Side-chain swaps in a nanobody against an Acidobacteriota ferritin/DPS protein

The target was a ferritin/DPS protein domain-containing protein from Acidobacteriota.

Target sequence: MTAGELRDFVTAFYRDKLTVRNRHVAAARHVTDYNFNNTYQYVINRDDMHVRWLQDAIVDLGGTPEEQPVPDLTPAGNGDDAQRSVMTADRDAASKFVERWTPRMEALPNARHRSLLKVILGETLEQLRFFEQALAGRQDLLGRRPDSAGTPGVVLPTRWVE

Starting nanobody (the binder), numbered sequentially along the chain: QVQLQESGGGLVQPGGSLRLSCAASGFNLGGYVMSWVRQAPGEGREWVSSINSESSLKYYDDSVKGRFTIARDNVKNTLYLLMDSLKSDDTAVYYCTTLGPFADFFDGNYVWGQGTQVTVSS

Predicted starting complex, target first:
């Protein structure tokens, strides 16, 4: 894989991740449940870190990371219906992102490149599982993460979200 | 004038632990993604782990994940590698470097240390 091909790959990955992040920012305006909104703020904070890491990677590859506007979302319905609508869209966006990028990341020849992108994909998969659980019934979602082997036991820190 | 110097290597039994240090001089580590790379006798260089400037991203080769921990102290201008549960396959010379996340090993723009030997044998 040439340096130019790798730069194009990381740029495309970044564009998709930034789109997901910007949708979360727009969606949070329609998430009125206090606990789900706090989780959205946590998710956005992690997205911002992913975006920063990818911007640094693009610069390292000799590129210039482009910005995107936050979209203006008009969900169906009001209150709980609007909230469910944006969460459904965000579940679907996370699923599409992971489905698209996991096999492409695994095909990269360099372990260092794969390992960085694997962190971002793994955290996006955690976001997907959160949205799925919230939409399915969400009884004890706060303070509990989907159990994954090797996770250092970090409980969702809702107190760190603004 | 720009220099990286590794220390903390040595001989250890399987299952043992070591702490490697890398001291930077002539520049500030805080501006760089820092990496550990190792080379066993007769082998090519193998990336081990990297950490970004603010320690918000740490990532590892699959062969060391869960056993090794990368850390940095930007005030002391020092990079660390904590190695637990060492195996004979971990025997190598360990280098620290300013190698970026997607940089080519053969781009001449990166600082490399001289290495420290880690030997894991019974």
């Amino acid at each position: 894989m040439t340096a130019g091909e790798l730069r194009d790959f990381v740029t495309a990955f970044y564009r998709d991740k930034l789109t997901v992040r910007n949708r979360h920012v727009a969606a949070a305006r329609h998430v009125t449940d206090y606990n789900f909104n706090n989780t959205y703020q946590y998710v956005i904070n992690r997205d911002d870190m992913h975006v920063r890491w990818l911007q640094d990677a693009i610069v390292d590859l000799g590129g210039t990371p482009e910005e995107q506007p936050v979209p203006d979302l008009t969900p169906a319905g009001n209150g709980d219906d609007a909230q469910r609508s944006v969460m459904t869209a965000d579940r679907d966006a996370a699923s599409k992102f992971v489905e698209r990028w996991t096999p492409r990341m695994e095909a990269l020849p360099n372990a260092r490149h794969r390992s960085l992108l694997k962190v971002i994909l793994g955290e996006t998969l955690e976001q997907l599982r959160f949205f799925e659980q919230a939409l399915a019934g969400r009884q004890d979602l706060l303070g509990r993460r989907p159990d994954s082997a090797g996770t250092p036991g970090v409980v969702l820190p809702t107190r760190w979200v603004e | 004038q720009v220099q990286l110097q590794e220390s903390g290597g040595g001989l250890v039994q399987p299952g043992g632990s070591l702490r490697l240090s890398c001291a930077a001089s002539g520049f500030n580590l805080g501006g760089y993604v820092m990496s550990w790379v190792r080379q066993a006798p007769g082998e090519g260089r193998e990336w081990v782990s990297s950490i970004n400037s603010e320690s918000s991203l740490k990532y590892y080769d699959d062969s060391v994940k869960g056993r090794f921990t990368i850390a940095r102290d930007n005030v002391k201008n020092t990079l660390y590698l904590l190695m637990d549960s060492l195996k004979s396959d971990d025997t190598a010379v360990y280098y620290c470097t300013t190698l970026g996340p997607f940089a080519d090993f053969f781009d001449g723009n990166y600082v490399w240390g001289q290495g420290t030997q880690v030997t894991v044998s019974s």

All structures and changes in binding described here were computed, and none was measured in the laboratory.

1. The first variant combined Asn52Met, Ser53Arg and Ser55Gly in the binder's CDR2 with Ala103Ser in CDR3. Asn52 had grazed target Trp53, neither serine had a steady partner, and Ala103 had made a backbone hydrogen bond to target Arg112. The set was predicted to improve binding and became the parent sequence. In a shifted pose, Met52 packed against target Trp53, Arg53 formed a salt bridge with target Asp56, Gly55 made a backbone hydrogen bond to target Glu162, and Ser103 added a hydrogen bond to target Asp60. Binder Ser56 also reached Trp53, and binder Lys58 and Arg72 engaged Glu162, while binder Tyr59 and Tyr60 lost contacts with target Arg112 and Ser115, respectively. Covering the tryptophan and pairing with nearby acids probably helped, though no single swap could be credited.

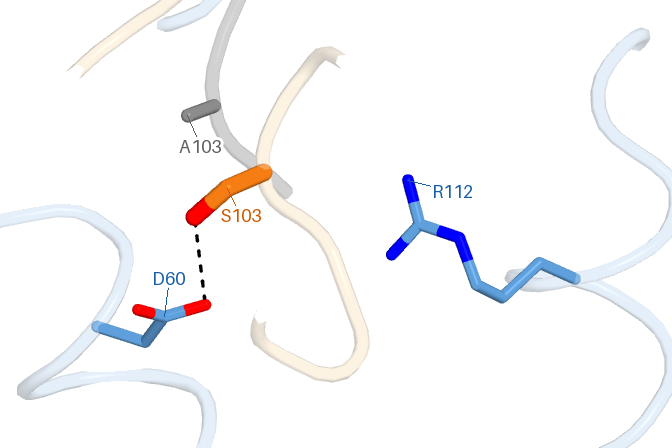
Ala103Ser beside target Asp60 and Arg112, with the old side chain in gray, the new one in orange and target residues in blue. These views use one predicted model apiece and draw its polar contacts as dashes; some don't hold up in repeat predictions, and the text doesn't count them.

2. Phe102Gln and Asp104Trp were made together in CDR3. Phe102 had sat in a largely hydrophobic pocket formed by target Leu6, Val10, Ala57, Leu61, His113, Leu116 and Leu117, whereas Asp104 had only brushed target Arg112. The pair was predicted to impair binding severely. No reliable pose emerged, so new contacts could not be assigned. A polar amide would be a poor substitute for an aromatic ring among these leucines, although the bulky tryptophan may also have contributed.

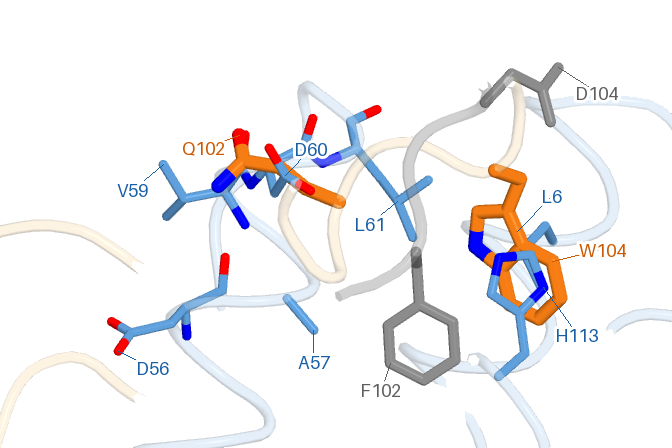
Phe102Gln and Asp104Trp laid onto the parent's pose, with target residues including Leu6, Ala57, Asp60, Leu61 and His113.

3. This variant carried Ser56Asn and Leu57Ile in CDR2 and Phe102Tyr and Phe105Gly in CDR3. Ser56 had contacted target Met49 and Trp53, hydrogen bonding to the latter, and Leu57 had rested against target Trp53 and Val119. Phe102 had filled the pocket, and Phe105 had lightly touched target Arg112. Predicted binding was greatly impaired, and the binder could not be placed with confidence. The tyrosine hydroxyl may have been hard to accommodate in a nonpolar pocket, but its effect was inseparable from the other swaps.

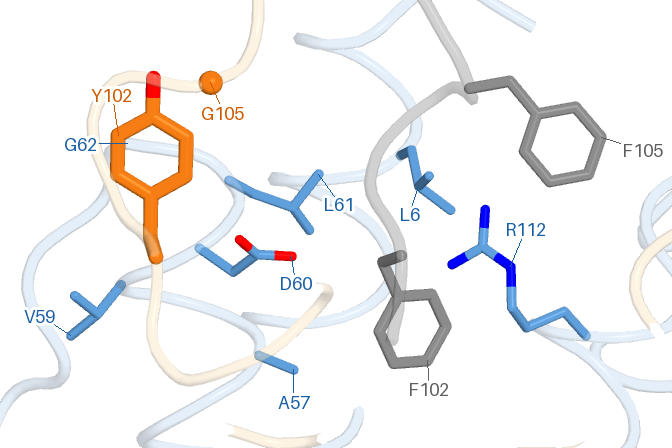
Phe102Tyr and Phe105Gly laid onto the parent's pose, near target Leu6, Ala57, Leu61 and Arg112.

4. Pro101Leu alone replaced a CDR3 proline that had lain against target Ala57 and made a backbone hydrogen bond to target Arg112. The swap was predicted to impair binding sharply and left no dependable pose. Proline restricts the backbone, so it may have held the loop in a shape that presented neighboring Phe102 to the target.

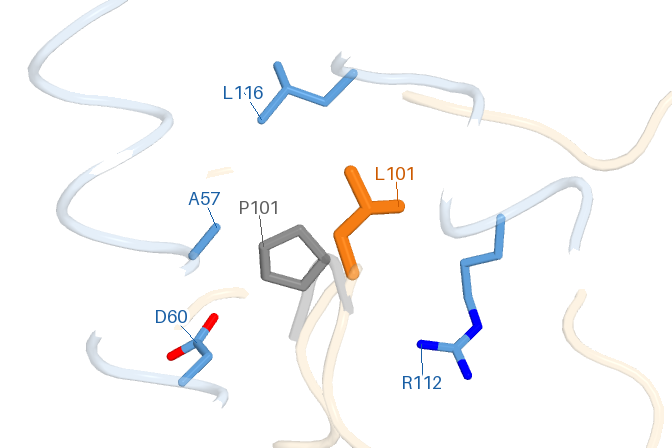
Pro101Leu with target Ala57, Asp60, Arg112 and Leu116.

5. Glu54Asp and Leu57Gly both shortened CDR2 side chains. Glu54 had made marginal contact with target Glu162, and Leu57 had packed against target Trp53 and Val119. Together they were predicted to improve binding, and both were carried into the parent sequence. Asp54 only grazed target Arg52, as Gly57 did target Trp53. The pose shifted, however, so that binder Met52 reached target Leu116 and binder Tyr60 regained its backbone hydrogen bond to target Ser115, while binder Lys58, Arg72 and Asn74 let go of target Glu162. A smaller, more flexible loop may have settled better against the target's helices, outweighing the lost polar contacts.

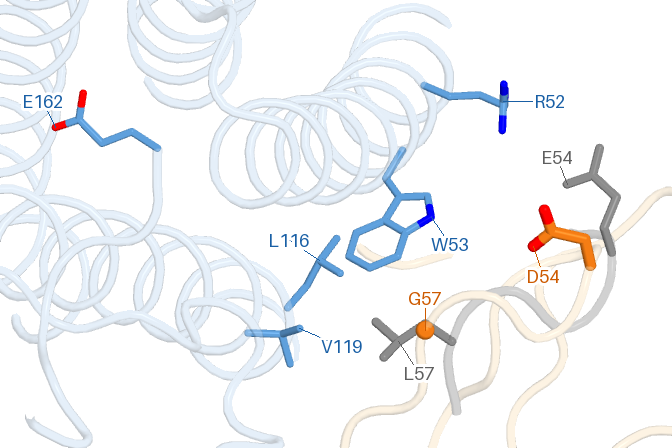
Leu57Gly and Glu54Asp with target Arg52, Trp53, Leu116, Val119 and Glu162.

6. Phe102Ile exchanged the ring in the target's pocket, where it had touched Leu6, Val10, Leu61 and their neighbors, for a branched aliphatic group. A large impairment of binding was predicted, with no trustworthy pose. This swap isolated position 102 and suggested that hydrophobicity alone was insufficient: the shorter isoleucine probably lacked the reach and flat shape needed to fill the pocket.

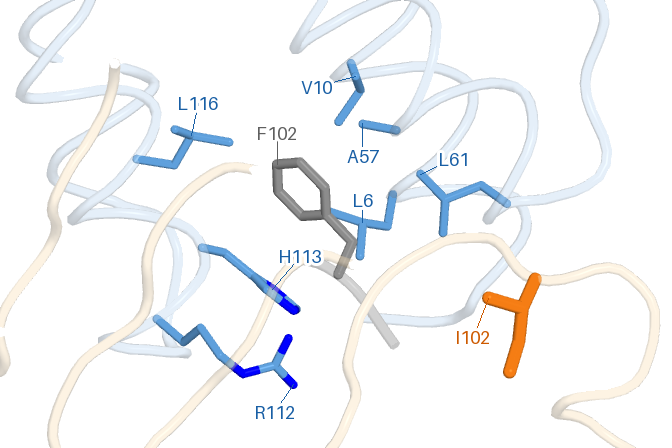
Phe102Ile laid onto the parent's pose, among target Leu6, Val10, Ala57, Leu61, Arg112, His113 and Leu116.

7. Leu99Trp enlarged a CDR3 residue that had leaned on target Arg112. It was predicted to impair binding strongly, and the binder's position became uncertain. Leucine can pack along the nonpolar stretch of an arginine side chain, and there may have been too little room for a rigid indole to do the same.

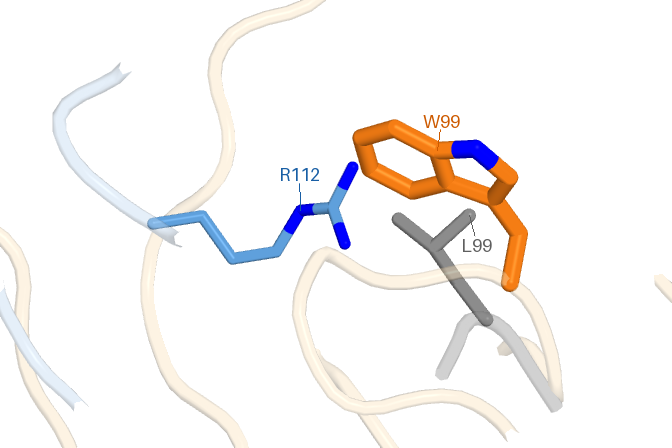
Leu99Trp laid onto the parent's pose, beside target Arg112.

8. Pro101Leu was tried again, now in the parent sequence containing Asp54 and Gly57. Here the proline had touched target Leu116 and made its backbone hydrogen bond to target Arg112. The swap was predicted to impair binding and was not kept. Leu101 preserved both contacts, so the local interactions did not explain the result. Elsewhere, binder Tyr59 gained target Val119, but binder Ser56 lost its packing against target Trp53 and binder Tyr60 its bond to target Ser115. Both tests of this swap were consistent with proline shaping the loop and thereby the seating of the binder.

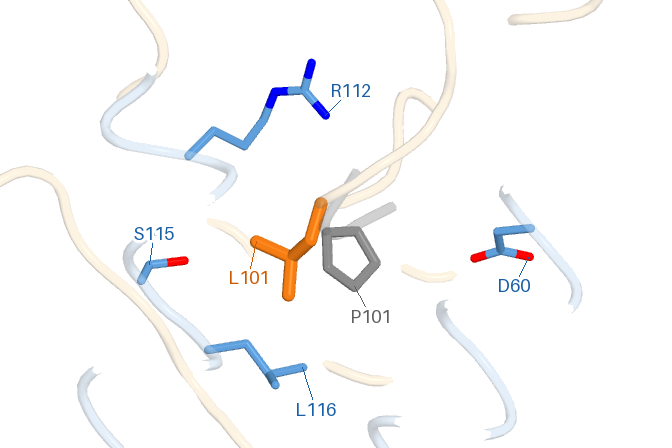
Pro101Leu with target Asp60, Arg112, Ser115 and Leu116.

9. Tyr59Ser in CDR2 was paired with Leu99Gln in CDR3. Tyr59 had covered target Ser115 and Leu116, and Leu99 had packed against target Arg112. The variant was predicted to impair binding markedly. Ser59 kept only a slight contact with Ser115, and Gln99 had no steady partner. Binder Asp54 gained a salt bridge to target Arg52 and binder Pro101 packed against Arg112, but binder Trp47, Ser56 and Gly100 lost interactions with target Ala111, Trp53 and Arg112, respectively. Lost nonpolar packing at either or both swapped positions was the likely cause.

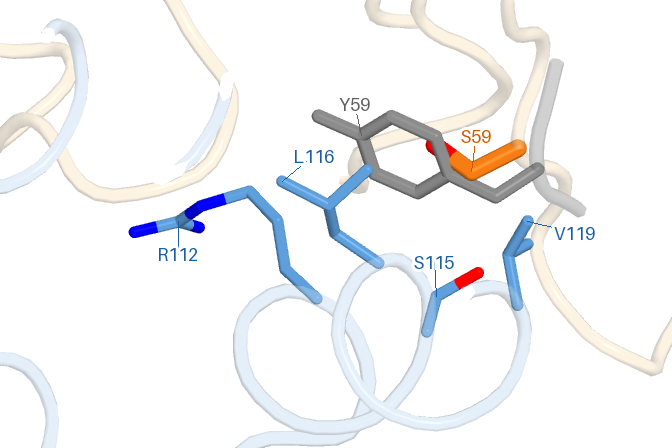
Tyr59Ser with target Arg112, Ser115, Leu116 and Val119.

10. Met52Ile, Gly57Met, Leu99Gln and Ser103Asp were introduced together. Met52 had spanned target Trp53 and Leu116, Gly57 had skimmed Trp53, and Leu99 and Ser103 had held target Arg112 through packing and a backbone hydrogen bond, respectively. Binding was predicted to be heavily impaired, and no reliable pose was found. Possible reasons included renewed bulk at position 57, loss of the leucine, and a negative charge at position 103 near target Asp60, but none was isolated.

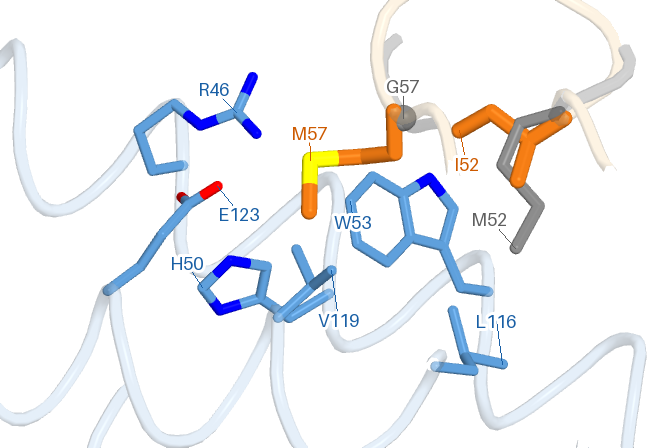
Met52Ile and Gly57Met laid onto the parent's pose, with target Arg46, His50, Trp53, Leu116, Val119 and Glu123.

11. Gly100Lys added a long, positively charged side chain in CDR3, where glycine had made only a backbone hydrogen bond to target Arg112. The swap was predicted to improve binding and entered the parent sequence. In place of that bond, Lys100 packed against target Asp60 and formed a salt bridge with it. The gain probably came from pairing with an acid next to the hydrophobic pocket while leaving the other contacts in place.

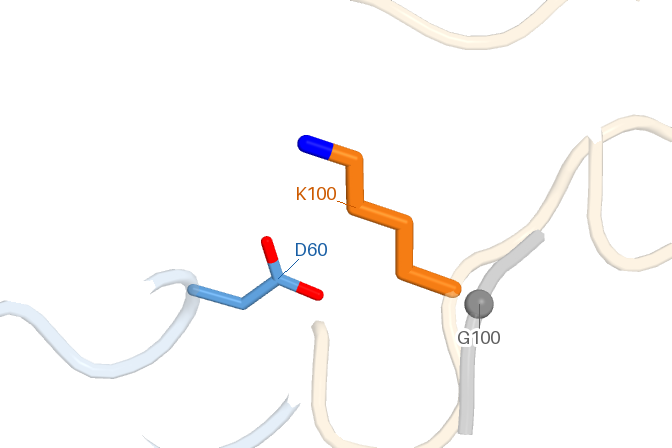
Gly100Lys beside target Asp60, with the earlier binder laid onto the variant's pose.

12. This variant combined Arg53Lys in CDR2 with Leu99Ser, Lys100Thr and Phe105Pro in CDR3. Arg53 and Lys100 had formed salt bridges with target Asp56 and Asp60, while Leu99 had packed against target Arg112 and Phe105 had brushed it. The combination was predicted to impair binding severely. The binder adopted a different pose, in which Lys53 had no steady partner and Ser99 hydrogen bonded to the backbone of target Asp72. Thr100 grazed target Arg23, Leu73 and Thr74, and Pro105 lay against target Arg23 and Ala93. Changing several anchoring residues at once probably left too little to favor the original site.

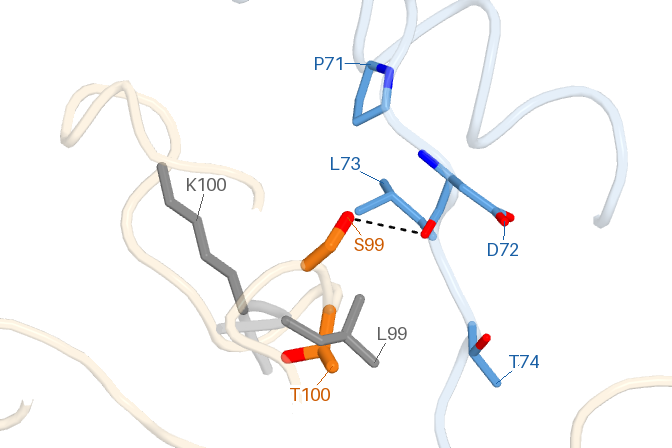
Lys100Thr and Leu99Ser near target Pro71, Asp72, Leu73 and Thr74, with the earlier binder laid onto the variant's pose.

13. Gly30Ser in CDR1 accompanied Leu99Ser. Gly30 had made no consistent contact with the target, whereas Leu99 had rested on target Arg112. Predicted binding was greatly impaired, and the pose was unresolved. A small polar serine was unlikely to replace the leucine's packing, although an effect of Gly30Ser on the shape of CDR1 could not be excluded.

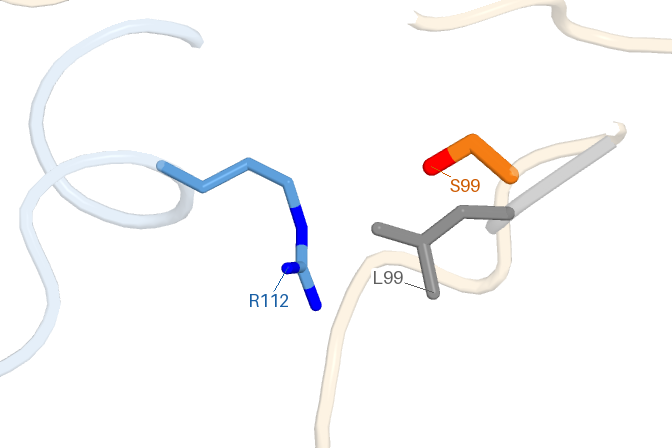
Leu99Ser laid onto the parent's pose, next to target Arg112.

14. Asp54Asn removed a negative charge from CDR2, and Leu99Glu added one to CDR3. Asp54 had no steady partner in this parent sequence, and Leu99 had packed against target Arg112. The swaps were predicted to impair binding strongly, leaving no dependable pose. Although glutamate can pair with arginine, this result and the other swaps at position 99 suggested that a fitted nonpolar contact mattered more. A contribution from Asn54 remained possible.

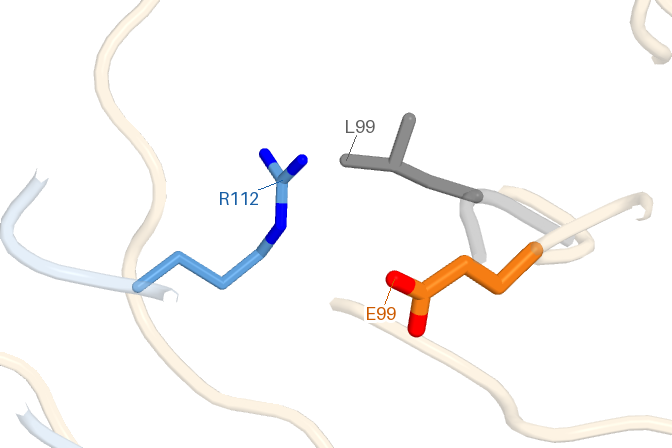
Leu99Glu laid onto the parent's pose, with target Arg112.

15. Tyr59Arg was combined with Phe105Tyr. Tyr59 had lain across target Ser115 and Leu116, and Phe105 had made only glancing contact with target Arg112. A large impairment of binding was predicted, and the binder could not be reliably placed. Arginine removed an aromatic surface and brought positive charge toward a target helix already bearing Arg112 and Lys118. That seemed the likelier cause, though neither swap was tested alone.

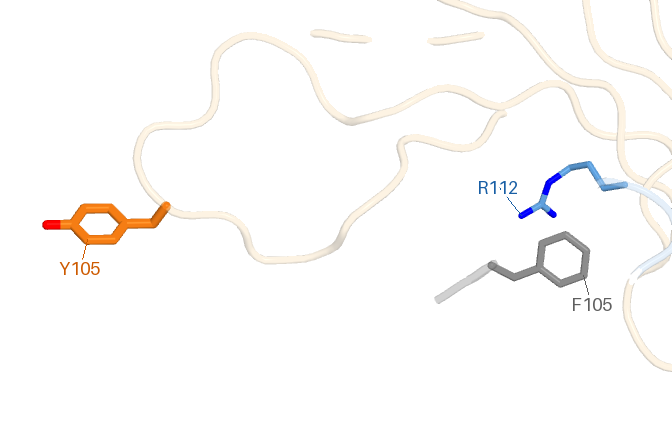
Phe105Tyr laid onto the parent's pose, near target Arg112.

The best design overall was variant 11, which carried Asn52Met, Ser53Arg, Glu54Asp, Ser55Gly, Leu57Gly, Gly100Lys and Ala103Ser. It was predicted to bind far better than the starting nanobody, and its interface was modelled with confidence.

Final sequence: QVQLQESGGGLVQPGGSLRLSCAASGFNLGGYVMSWVRQAPGEGREWVSSIMRDGSGKYYDDSVKGRFTIARDNVKNTLYLLMDSLKSDDTAVYYCTTLKPFSDFFDGNYVWGQGTQVTVSS

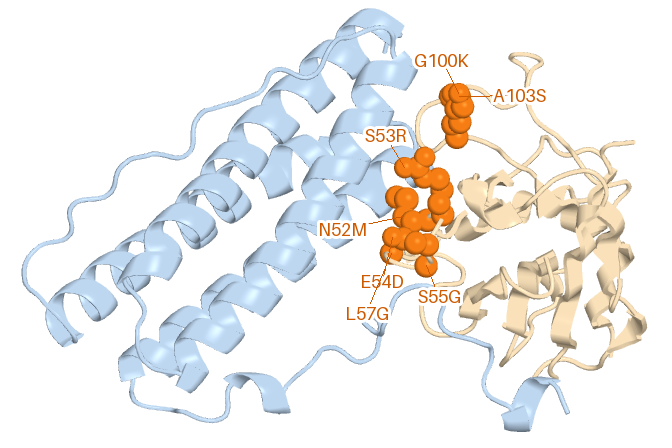
The whole final complex, with the target in pale blue, the binder in pale orange and side chains that differ from the start as orange spheres.

The predictions favored a binder built around CDR3, with phenylalanine at position 102 filling the target's hydrophobic pocket, proline at 101, and leucine at 99 against target Arg112. That arginine also took backbone hydrogen bonds from binder Pro101 and Ser103. Positive side chains suited the target's adjacent acids: Lys100, the only gain traced to a single swap, paired with target Asp60, and Arg53 paired with target Asp56.

In CDR2, the favored arrangement had a flexible, nonpolar Met52 across target Trp53 and Leu116, a small polar Ser56 by target Arg46, Met49 and Trp53, glycines at 55 and 57, and aromatic Tyr59 over target Ser115 and Leu116. These preferences rested on combined swaps. Framework residues, which were never varied, completed the interface: Trp47 packed against target Ala111, Arg112 and Ser115, Tyr60 made a backbone hydrogen bond to Ser115, and Asp62 formed a salt bridge with target Lys118.

The predictions disfavored every variant that replaced binder Phe102, Pro101, Leu99 or Tyr59. At the first three, even a lone swap to another hydrophobic residue impaired predicted binding. They thus favored preserving the size and shape of this core, avoiding polar or charged replacements within it, and adding complementary charge at its edge.